Substitutions in a minibinder against a Lactococcus lactis regulator

The target is a helix-turn-helix transcriptional regulator from Lactococcus lactis.

Target sequence: MNKDSLFYERLKGMIQQSGKSFNCIERELGYPRNALHNYKYNTAPTGKRLIELSQYFNVTPEFLLGDTEEELQDSPQNLFNHLNEEQKLELLKIVQKWGYDRIDRQQDIKNIIN

Starting binder: SMSPEERADQVFTDFPDAVDEIVDALSSGEISHPEAKRRLEDLGDTSKAQLEEALALVRLERAQARAQ

The two are predicted to dock like this:
Amino acid sequence: MNKDSLFYERLKGMIQQSGKSFNCIERELGYPRNALHNYKYNTAPTGKRLIELSQYFNVTPEFLLGDTEEELQDSPQNLFNHLNEEQKLELLKIVQKWGYDRIDRQQDIKNIIN
Amino acid sequence: SMSPEERADQVFTDFPDAVDEIVDALSSGEISHPEAKRRLEDLGDTSKAQLEEALALVRLERAQARAQ
């Protein structure tokens, strides 16, 4: 038995949570009429479309495919867990630059007030 | 005890608080601007070492799992 309908059930759920219709979201994303609705016939999305939908709904592609129950892409812990080692080291550089910028802004404030 | 991945995450949880301490010391006049920047550099070096150590432990655990 093919269970590609799990993708459609999750897609339908996200559309319902958004408060928008299938047609509304199809127009916003530039999809042909019924492109999203037709997934009810158990067709698989292309990788490109899966990525576009995951970005639109702010969920992981794995969640939309039914590979996980973890839906939130904006969870700080979930985002961190999906970074590889190089990305984690690069994130530290970004946070350190943020720290330098804070120190410089604090000194600028002191100079202005005095 | 914390897993290696949790230890890596803790580095990023702790970093903003440590920066706040440096900024507070600068704001109060306890330290100079150059000293605040030196402290941030030291914080960055320490944080990088801690992150690299945690990631090395993740690699060790993965290598042990593959040897099964």

All structures here are predicted, and every verdict on binding is computed from them rather than measured.

Step 1. Arg59Thr is predicted to impair binding. Arg59, in the binder's second helix, lies against the target's Glu85 and forms a salt bridge with it. Threonine is short and uncharged, so it presumably cannot replace that pairing, and the variant has no reliable docked arrangement. The starting design remains the parent sequence, meaning the best so far and the basis for the next step.

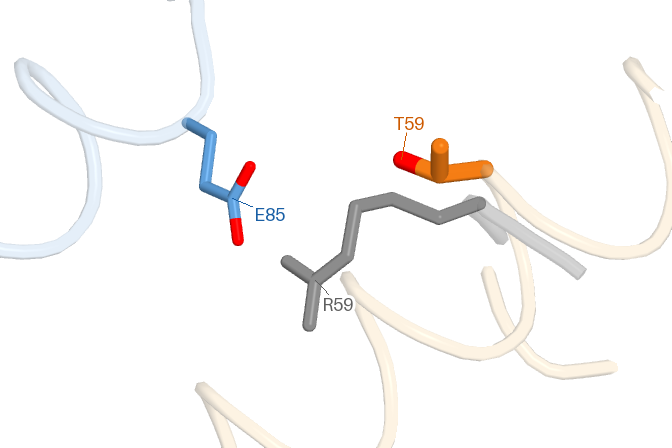
Arg59Thr beside the target's Glu85, with the old side chain in gray, the new one in orange and target residues in blue. In every panel, a dashed line is a polar contact in that particular model; the text goes by what most predictions agree on, which may be fewer bonds.

Step 2. With Asp9Asn + Ala36Val, the modelled interface deteriorates. In the parent, Asp9 in the first helix rests on the target's Phe80, and Ala36 in the second on the target's Ile103. The variant cannot be placed with confidence. A branched valine might crowd a spot that suits alanine, but the two effects cannot be separated. Neither substitution is kept.

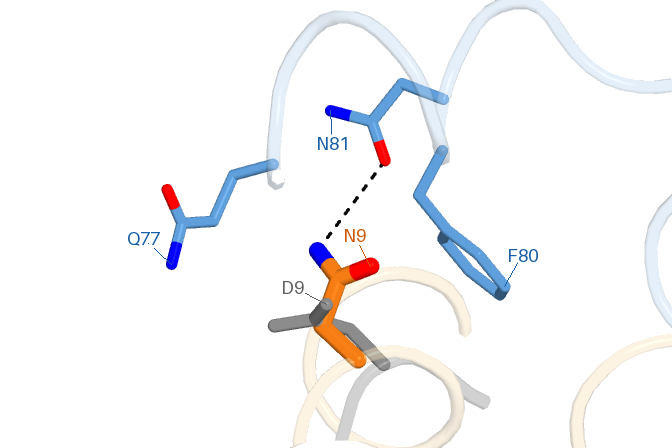
Asp9Asn with the target's Gln77, Phe80 and Asn81.

Step 3. Asp20Ala + Leu55Gly makes the modelled interaction weaker. The pair removes a first-helix salt bridge to the target's Arg102 and a second-helix side chain that leans on the target's Glu85. Glycine also tends to destabilize helices. Either loss could explain why no dependable binding mode emerges, and the parent stands.

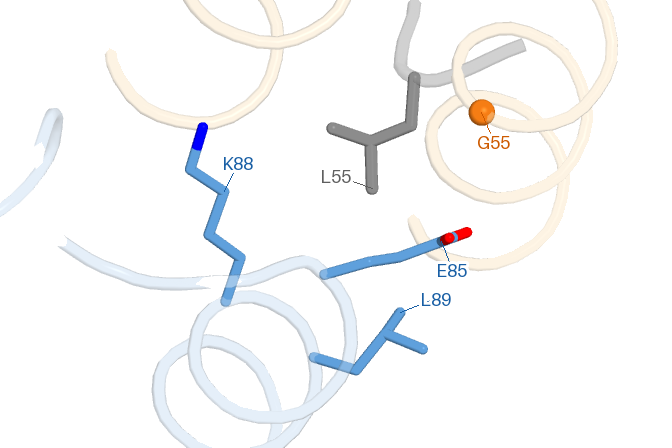
Leu55Gly with the target's Glu85, Lys88 and Leu89.

Step 4. For Val19Gln + His33Asn, the modelled interface deteriorates. Val19, in the first helix, sits against the target's Trp98, Gly99 and Arg102, while His33, in the second, hydrogen bonds to the target's Asp104 and touches Gln107. Glutamine may be too polar for the first site, or asparagine too short for the second. The variant's placement is too uncertain to tell, and it is dropped.

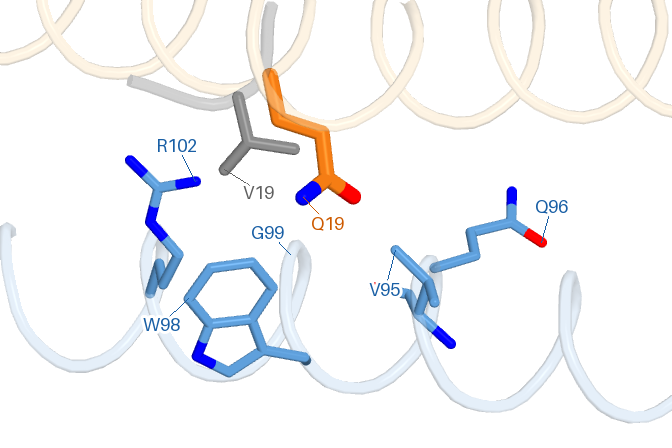
Val19Gln with the target's Val95, Gln96, Trp98, Gly99 and Arg102.

Step 5. Glu41Asn leaves predicted binding about the same. Glu41, in the second helix, only grazes the target's Gln96 and Tyr100. Asparagine adds a hydrogen bond to Tyr100, but such a bond at the rim may be worth little more than one to water. The parent is unchanged.

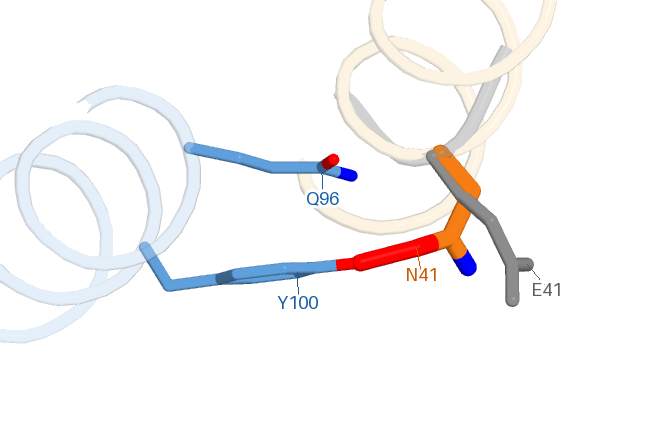
Glu41Asn with the target's Gln96 and Tyr100.

Step 6. With Ser27Gly + Glu41Lys, the modelled interface improves. Ser27, late in the first helix, rests on the target's Gln106, whereas glycine only brushes Gln106 and Lys110. Lys41 is as marginal as the glutamate was. The gain appears next door, where the binder's Leu26 now meets the target's Ile103. Removing the serine side chain may let the helix settle closer, though the charge reversal could also contribute. Both enter the parent sequence.

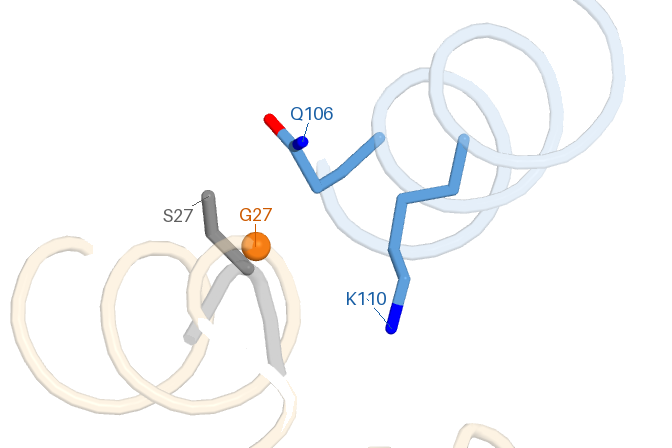
Ser27Gly with the target's Gln106 and Lys110.

Step 7. Leu26Ile is predicted to impair binding. Leu26 contacts the target's Ile103, Gln106 and Lys110, with a backbone hydrogen bond to Lys110 as well. Isoleucine is equally hydrophobic but branches right beside the backbone, and with it the complex has no trustworthy geometry. Shape therefore seems to matter here, and leucine stays.

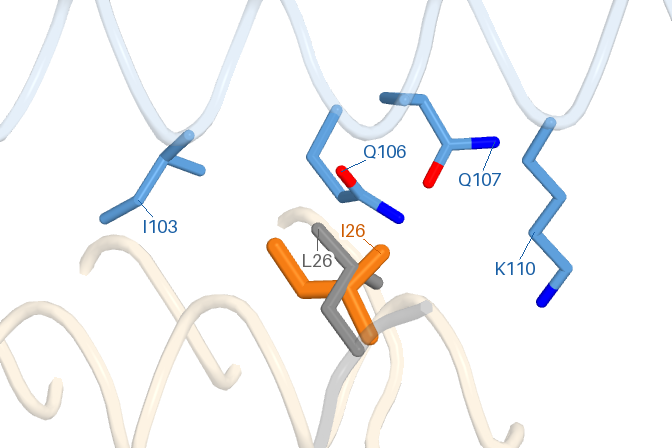
Leu26Ile with the target's Ile103, Gln106, Gln107 and Lys110.

Step 8. His33Arg makes the modelled interaction weaker. Arginine turns the hydrogen bond with the target's Asp104 into a salt bridge and still touches Gln107, and the binder's Lys37 picks up the target's Ile103. However, binder residues Phe12, Val19 and Ile22 lose their packing on the target's Val95, Gly99 and Ile103, respectively. In this parent, the longer side chain seems to come at the expense of the first helix's fit, so it is not kept.

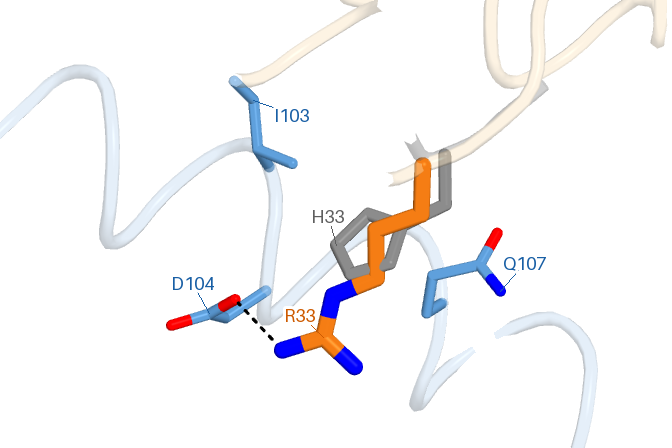
His33Arg with the target's Ile103, Asp104 and Gln107.

Step 9. Pro16Leu is predicted to improve binding. Proline, in the first helix, touches the target's Trp98, while leucine lies against Pro76, Gln77 and Val95 instead. The binder's Phe12 also reaches Pro76, and Gly27 and His33 gain hydrogen bonds to the target's Gln106 and Ile103, although Ala8 and Asp9 give up their hold around its Gln77 and Phe80. Leucine probably helps by offering more nonpolar surface and restoring the backbone NH that proline lacks. It joins the parent sequence.

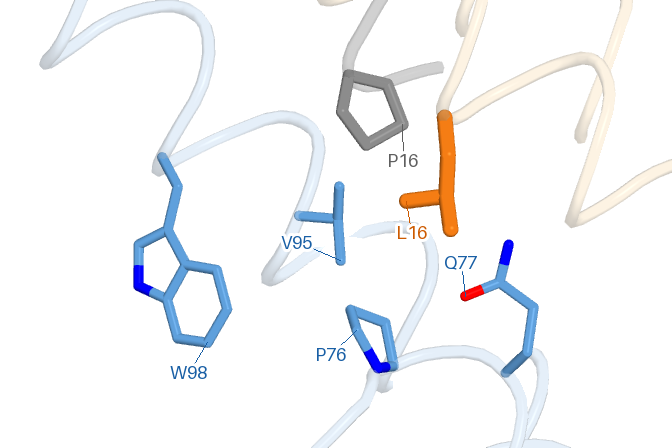
Pro16Leu with the target's Pro76, Gln77, Val95 and Trp98.

Step 10. The substitutions Phe12Met + Gly44Asn give a weaker modelled interaction. Phe12, in the first helix, spans the target's Pro76, Gln77, Phe80, Leu91, Leu92 and Val95. Methionine no longer reaches Pro76 or Gln77, and the binder's Leu16 comes off Val95. In the second helix, Asn44 gains packing and a backbone hydrogen bond with the target's Gln96, which glycine hardly met. Losing the broad aromatic ring is the likelier cost, though it is not isolated. Both are discarded.

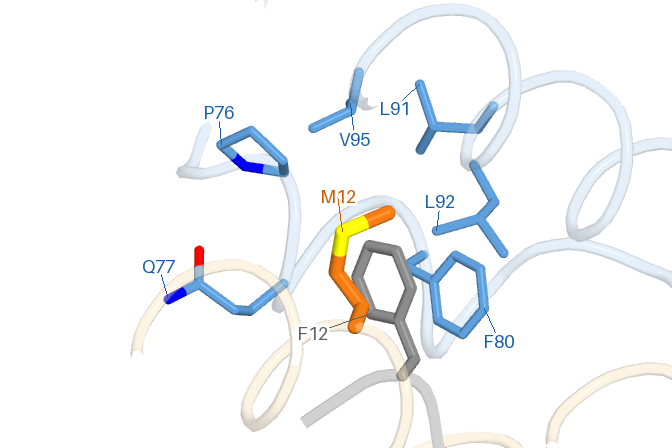
Phe12Met with the target's Pro76, Gln77, Phe80, Leu91, Leu92 and Val95.

Step 11. With Phe12Leu + Ile22Val, the modelled interface deteriorates. Leu12 keeps the target's Phe80 and Leu92 and adds Lys88, but loses Pro76, Gln77, Leu91 and Val95. Binder position 22 only skims the target's Ile103 with either residue. Together with step 10, this suggests that a nonaromatic side chain fills the patch less well than phenylalanine. The parent stands.

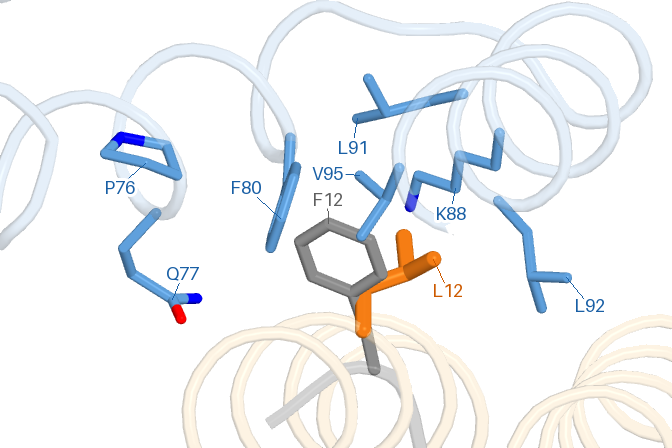
Phe12Leu with the target's Pro76, Gln77, Phe80, Lys88, Leu91, Leu92 and Val95.

Step 12. Thr13Ser + His33Arg makes the modelled interaction stronger. In the first helix, Thr13 has little contact with the target's Gln77, whereas Ser13 forms a backbone hydrogen bond to it, as does Asp9. Arg33 keeps histidine's bond to the target's Ile103 backbone, adds one to the Gln106 backbone and forms a salt bridge with Asp108. The same arginine fared worse in step 8, so Leu16 or Ser13 may change how it is accommodated. Both are carried forward, with the credit undivided.

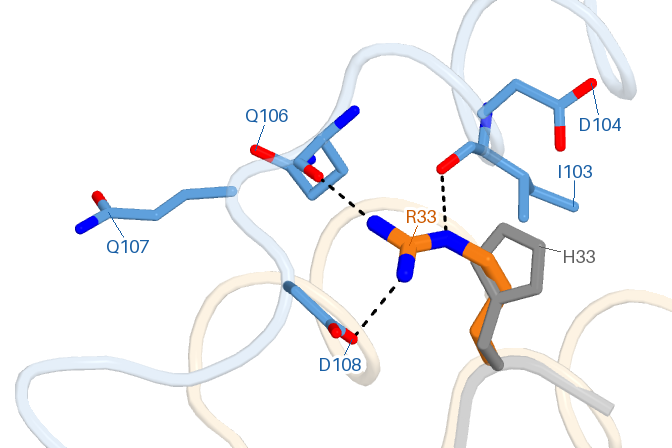
His33Arg with the target's Ile103, Asp104, Gln106, Gln107 and Asp108.

Step 13. Lys37Arg + Lys41Arg has no real effect on the modelled interface. Arg37, in the second helix, retains lysine's salt bridge to the target's Asp104 and its contact with Tyr100, though not with Ile103. Position 41 makes the same backbone hydrogen bond to Tyr100 as before. Charge and most contacts are conserved, which plausibly explains the tie, and the lysines stay.

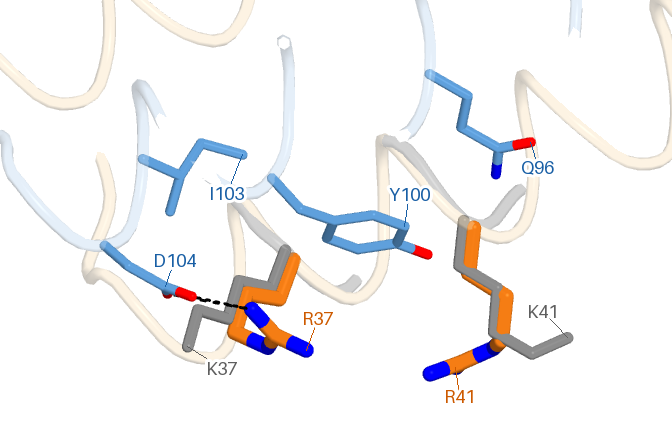
Lys37Arg + Lys41Arg with the target's Gln96, Tyr100, Ile103 and Asp104.

Step 14. Leu26His + Lys37Tyr is predicted to improve binding. His26 preserves leucine's packing on the target's Ile103 and Gln106, extends to Gln107, hydrogen bonds to both glutamines and makes a backbone bond with Lys110. Tyr37 still lies on the target's Tyr100 and Ile103, but trades the Asp104 salt bridge for a hydrogen bond. The binder's Arg33 now pairs with Asp104, giving up its bonds to the target backbone. Rings that both pack and hydrogen bond seem to suit this partly polar surface, and the pair enters the parent together.

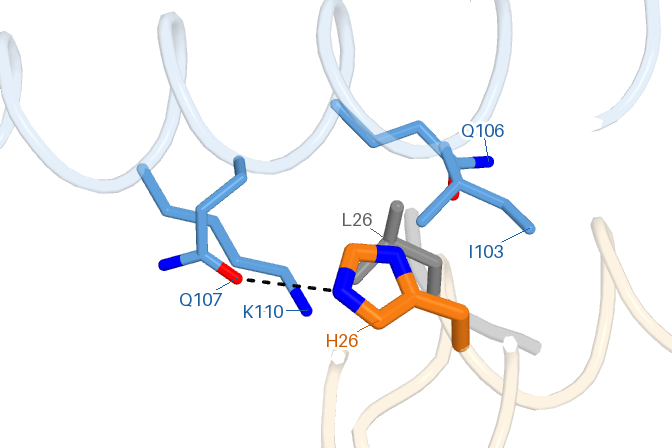
Leu26His with the target's Ile103, Gln106, Gln107 and Lys110.

Step 15. With Arg33His + Lys48Arg, the modelled interaction is about as strong as before. Histidine covers the target's Ile103 and Gln107 as arginine does, with a hydrogen bond to Asp104 replacing the salt bridge. In the second helix, Lys48 is at the fringe of the target's Leu89 and Leu92, while Arg48 rests on Lys93. Position 33 apparently can manage without a fixed positive charge, unless the substitutions offset each other. Neither is adopted.

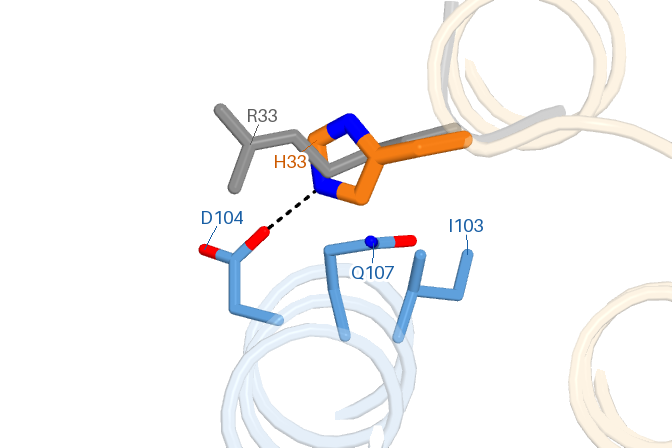
Arg33His with the target's Ile103, Asp104 and Gln107.

Step 16. Predicted binding holds steady with Leu40Ile + Val58Asp. Both lie in the second helix. Ile40 keeps the backbone hydrogen bond to the target's Gln96 and the packing on Gly99 and Tyr100, but no longer packs against Gln96. Val58 scarcely reaches the target's Glu85, and aspartate makes no lasting contact. Early branching seems better tolerated at position 40 than at 26, but the parent is retained.

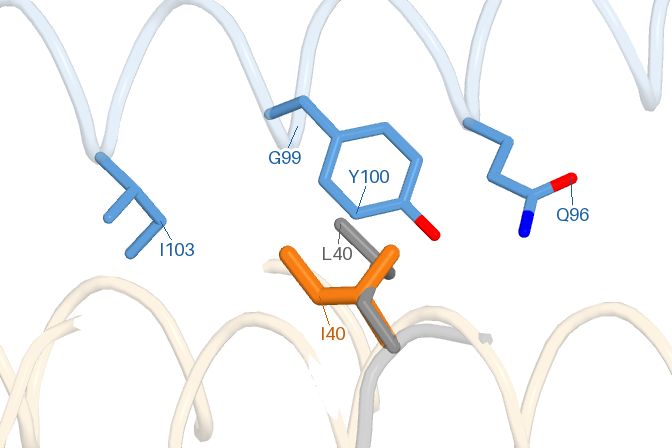
Leu40Ile with the target's Gln96, Gly99, Tyr100 and Ile103.

Step 17. Ser32Asp leaves the modelled interface essentially unchanged. Position 32 is in the loop between the binder's helices, and neither residue consistently touches the target, so the added charge probably just meets solvent. Serine stays.

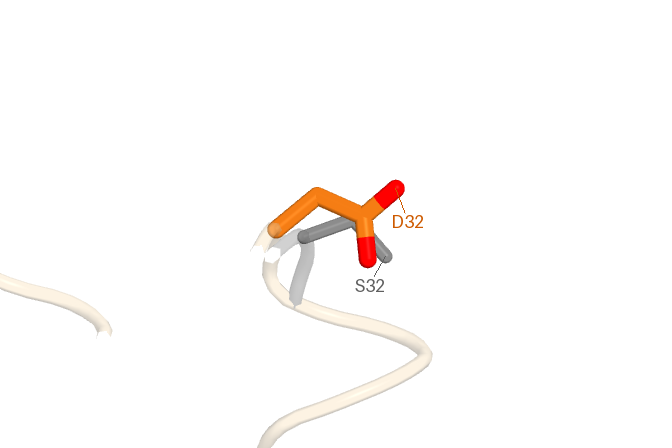
Ser32Asp, with no target residue near enough to be drawn.

Step 18. Gly27Ala + Val58Phe is predicted to impair binding. Ala27 presses on the target's Gln106 in place of glycine's backbone hydrogen bond, and the binder's Val23 and His26 lose their hydrogen bonds to Gln106 too. Phe58 finds no steady partner on the target. In line with step 6, even a small side chain at 27 may get in the way, though Phe58 cannot be excluded as a cause. The pair is dropped.

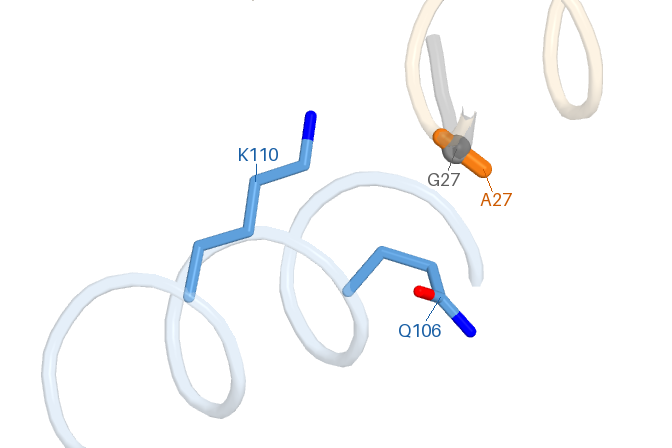
Gly27Ala with the target's Gln106 and Lys110.

Step 19. Asp9Asn + Gly29Phe makes the modelled interaction neither stronger nor weaker. Asn9 keeps the backbone hydrogen bond to the target's Gln77. In the loop, Phe29 settles on the target's Lys110, which glycine only grazes, and the binder's His26 also packs there, without evident benefit. Tolerance of Asn9 points to Val36 as the problem in step 2, although the parent has changed since then. Neither substitution is kept.

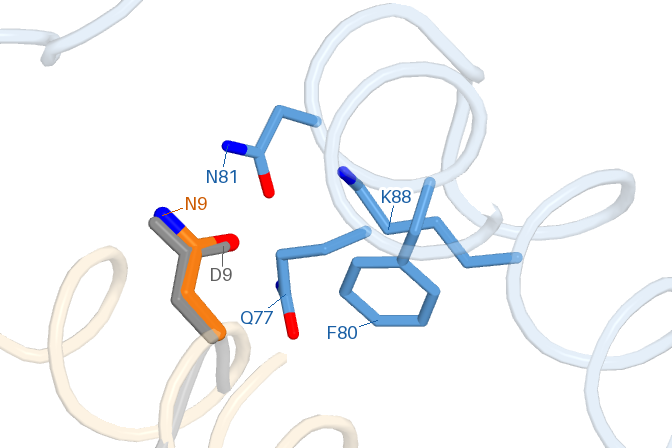
Asp9Asn, with the old binder laid onto the new pose, beside the target's Gln77, Phe80, Asn81 and Lys88.

The best design overall comes from step 14 and carries Thr13Ser + Pro16Leu + Leu26His + Ser27Gly + His33Arg + Lys37Tyr + Glu41Lys. Its modelled interface is confidently placed and far better than that of the start.

Final binder: SMSPEERADQVFSDFLDAVDEIVDAHGSGEISRPEAYRRLKDLGDTSKAQLEEALALVRLERAQARAQ

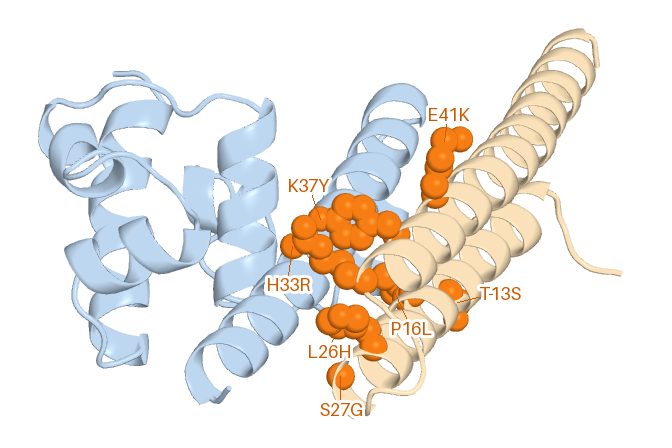
The whole final complex, with the target in pale blue, the binder in pale orange and the side chains that differ from the start as orange spheres.

For this target, the predictions favor a nonpolar core with polar contacts around it. The binder's Phe12, Phe15 and Leu16 cover the target patch that includes Pro76, Phe80, Leu91, Leu92 and Val95, with an aromatic ring preferred at 12 and leucine over proline at 16. In the binder's second helix, Leu51 meets the target's Phe80 and Leu89, and leucine or isoleucine at 40 covers its Gly99 and Tyr100.

Around the target's Ile103, Asp104, Gln106 and Gln107, the models favor binder side chains that both pack and hydrogen bond: histidine at 26, tyrosine at 37, and arginine or histidine at 33, depending on context. Small residues seem to belong beside them, glycine at 27 and probably alanine at 36. The binder's Arg59 is worth keeping opposite the target's Glu85, as, less certainly, are Asp20 opposite Arg102 and Leu55 beside Glu85.

The predictions argue against isoleucine at binder position 26, methionine or leucine at 12, and a short neutral residue at 59. They show little to gain from the loop changes tried at 29 and 32, or from any new contact that costs packing elsewhere.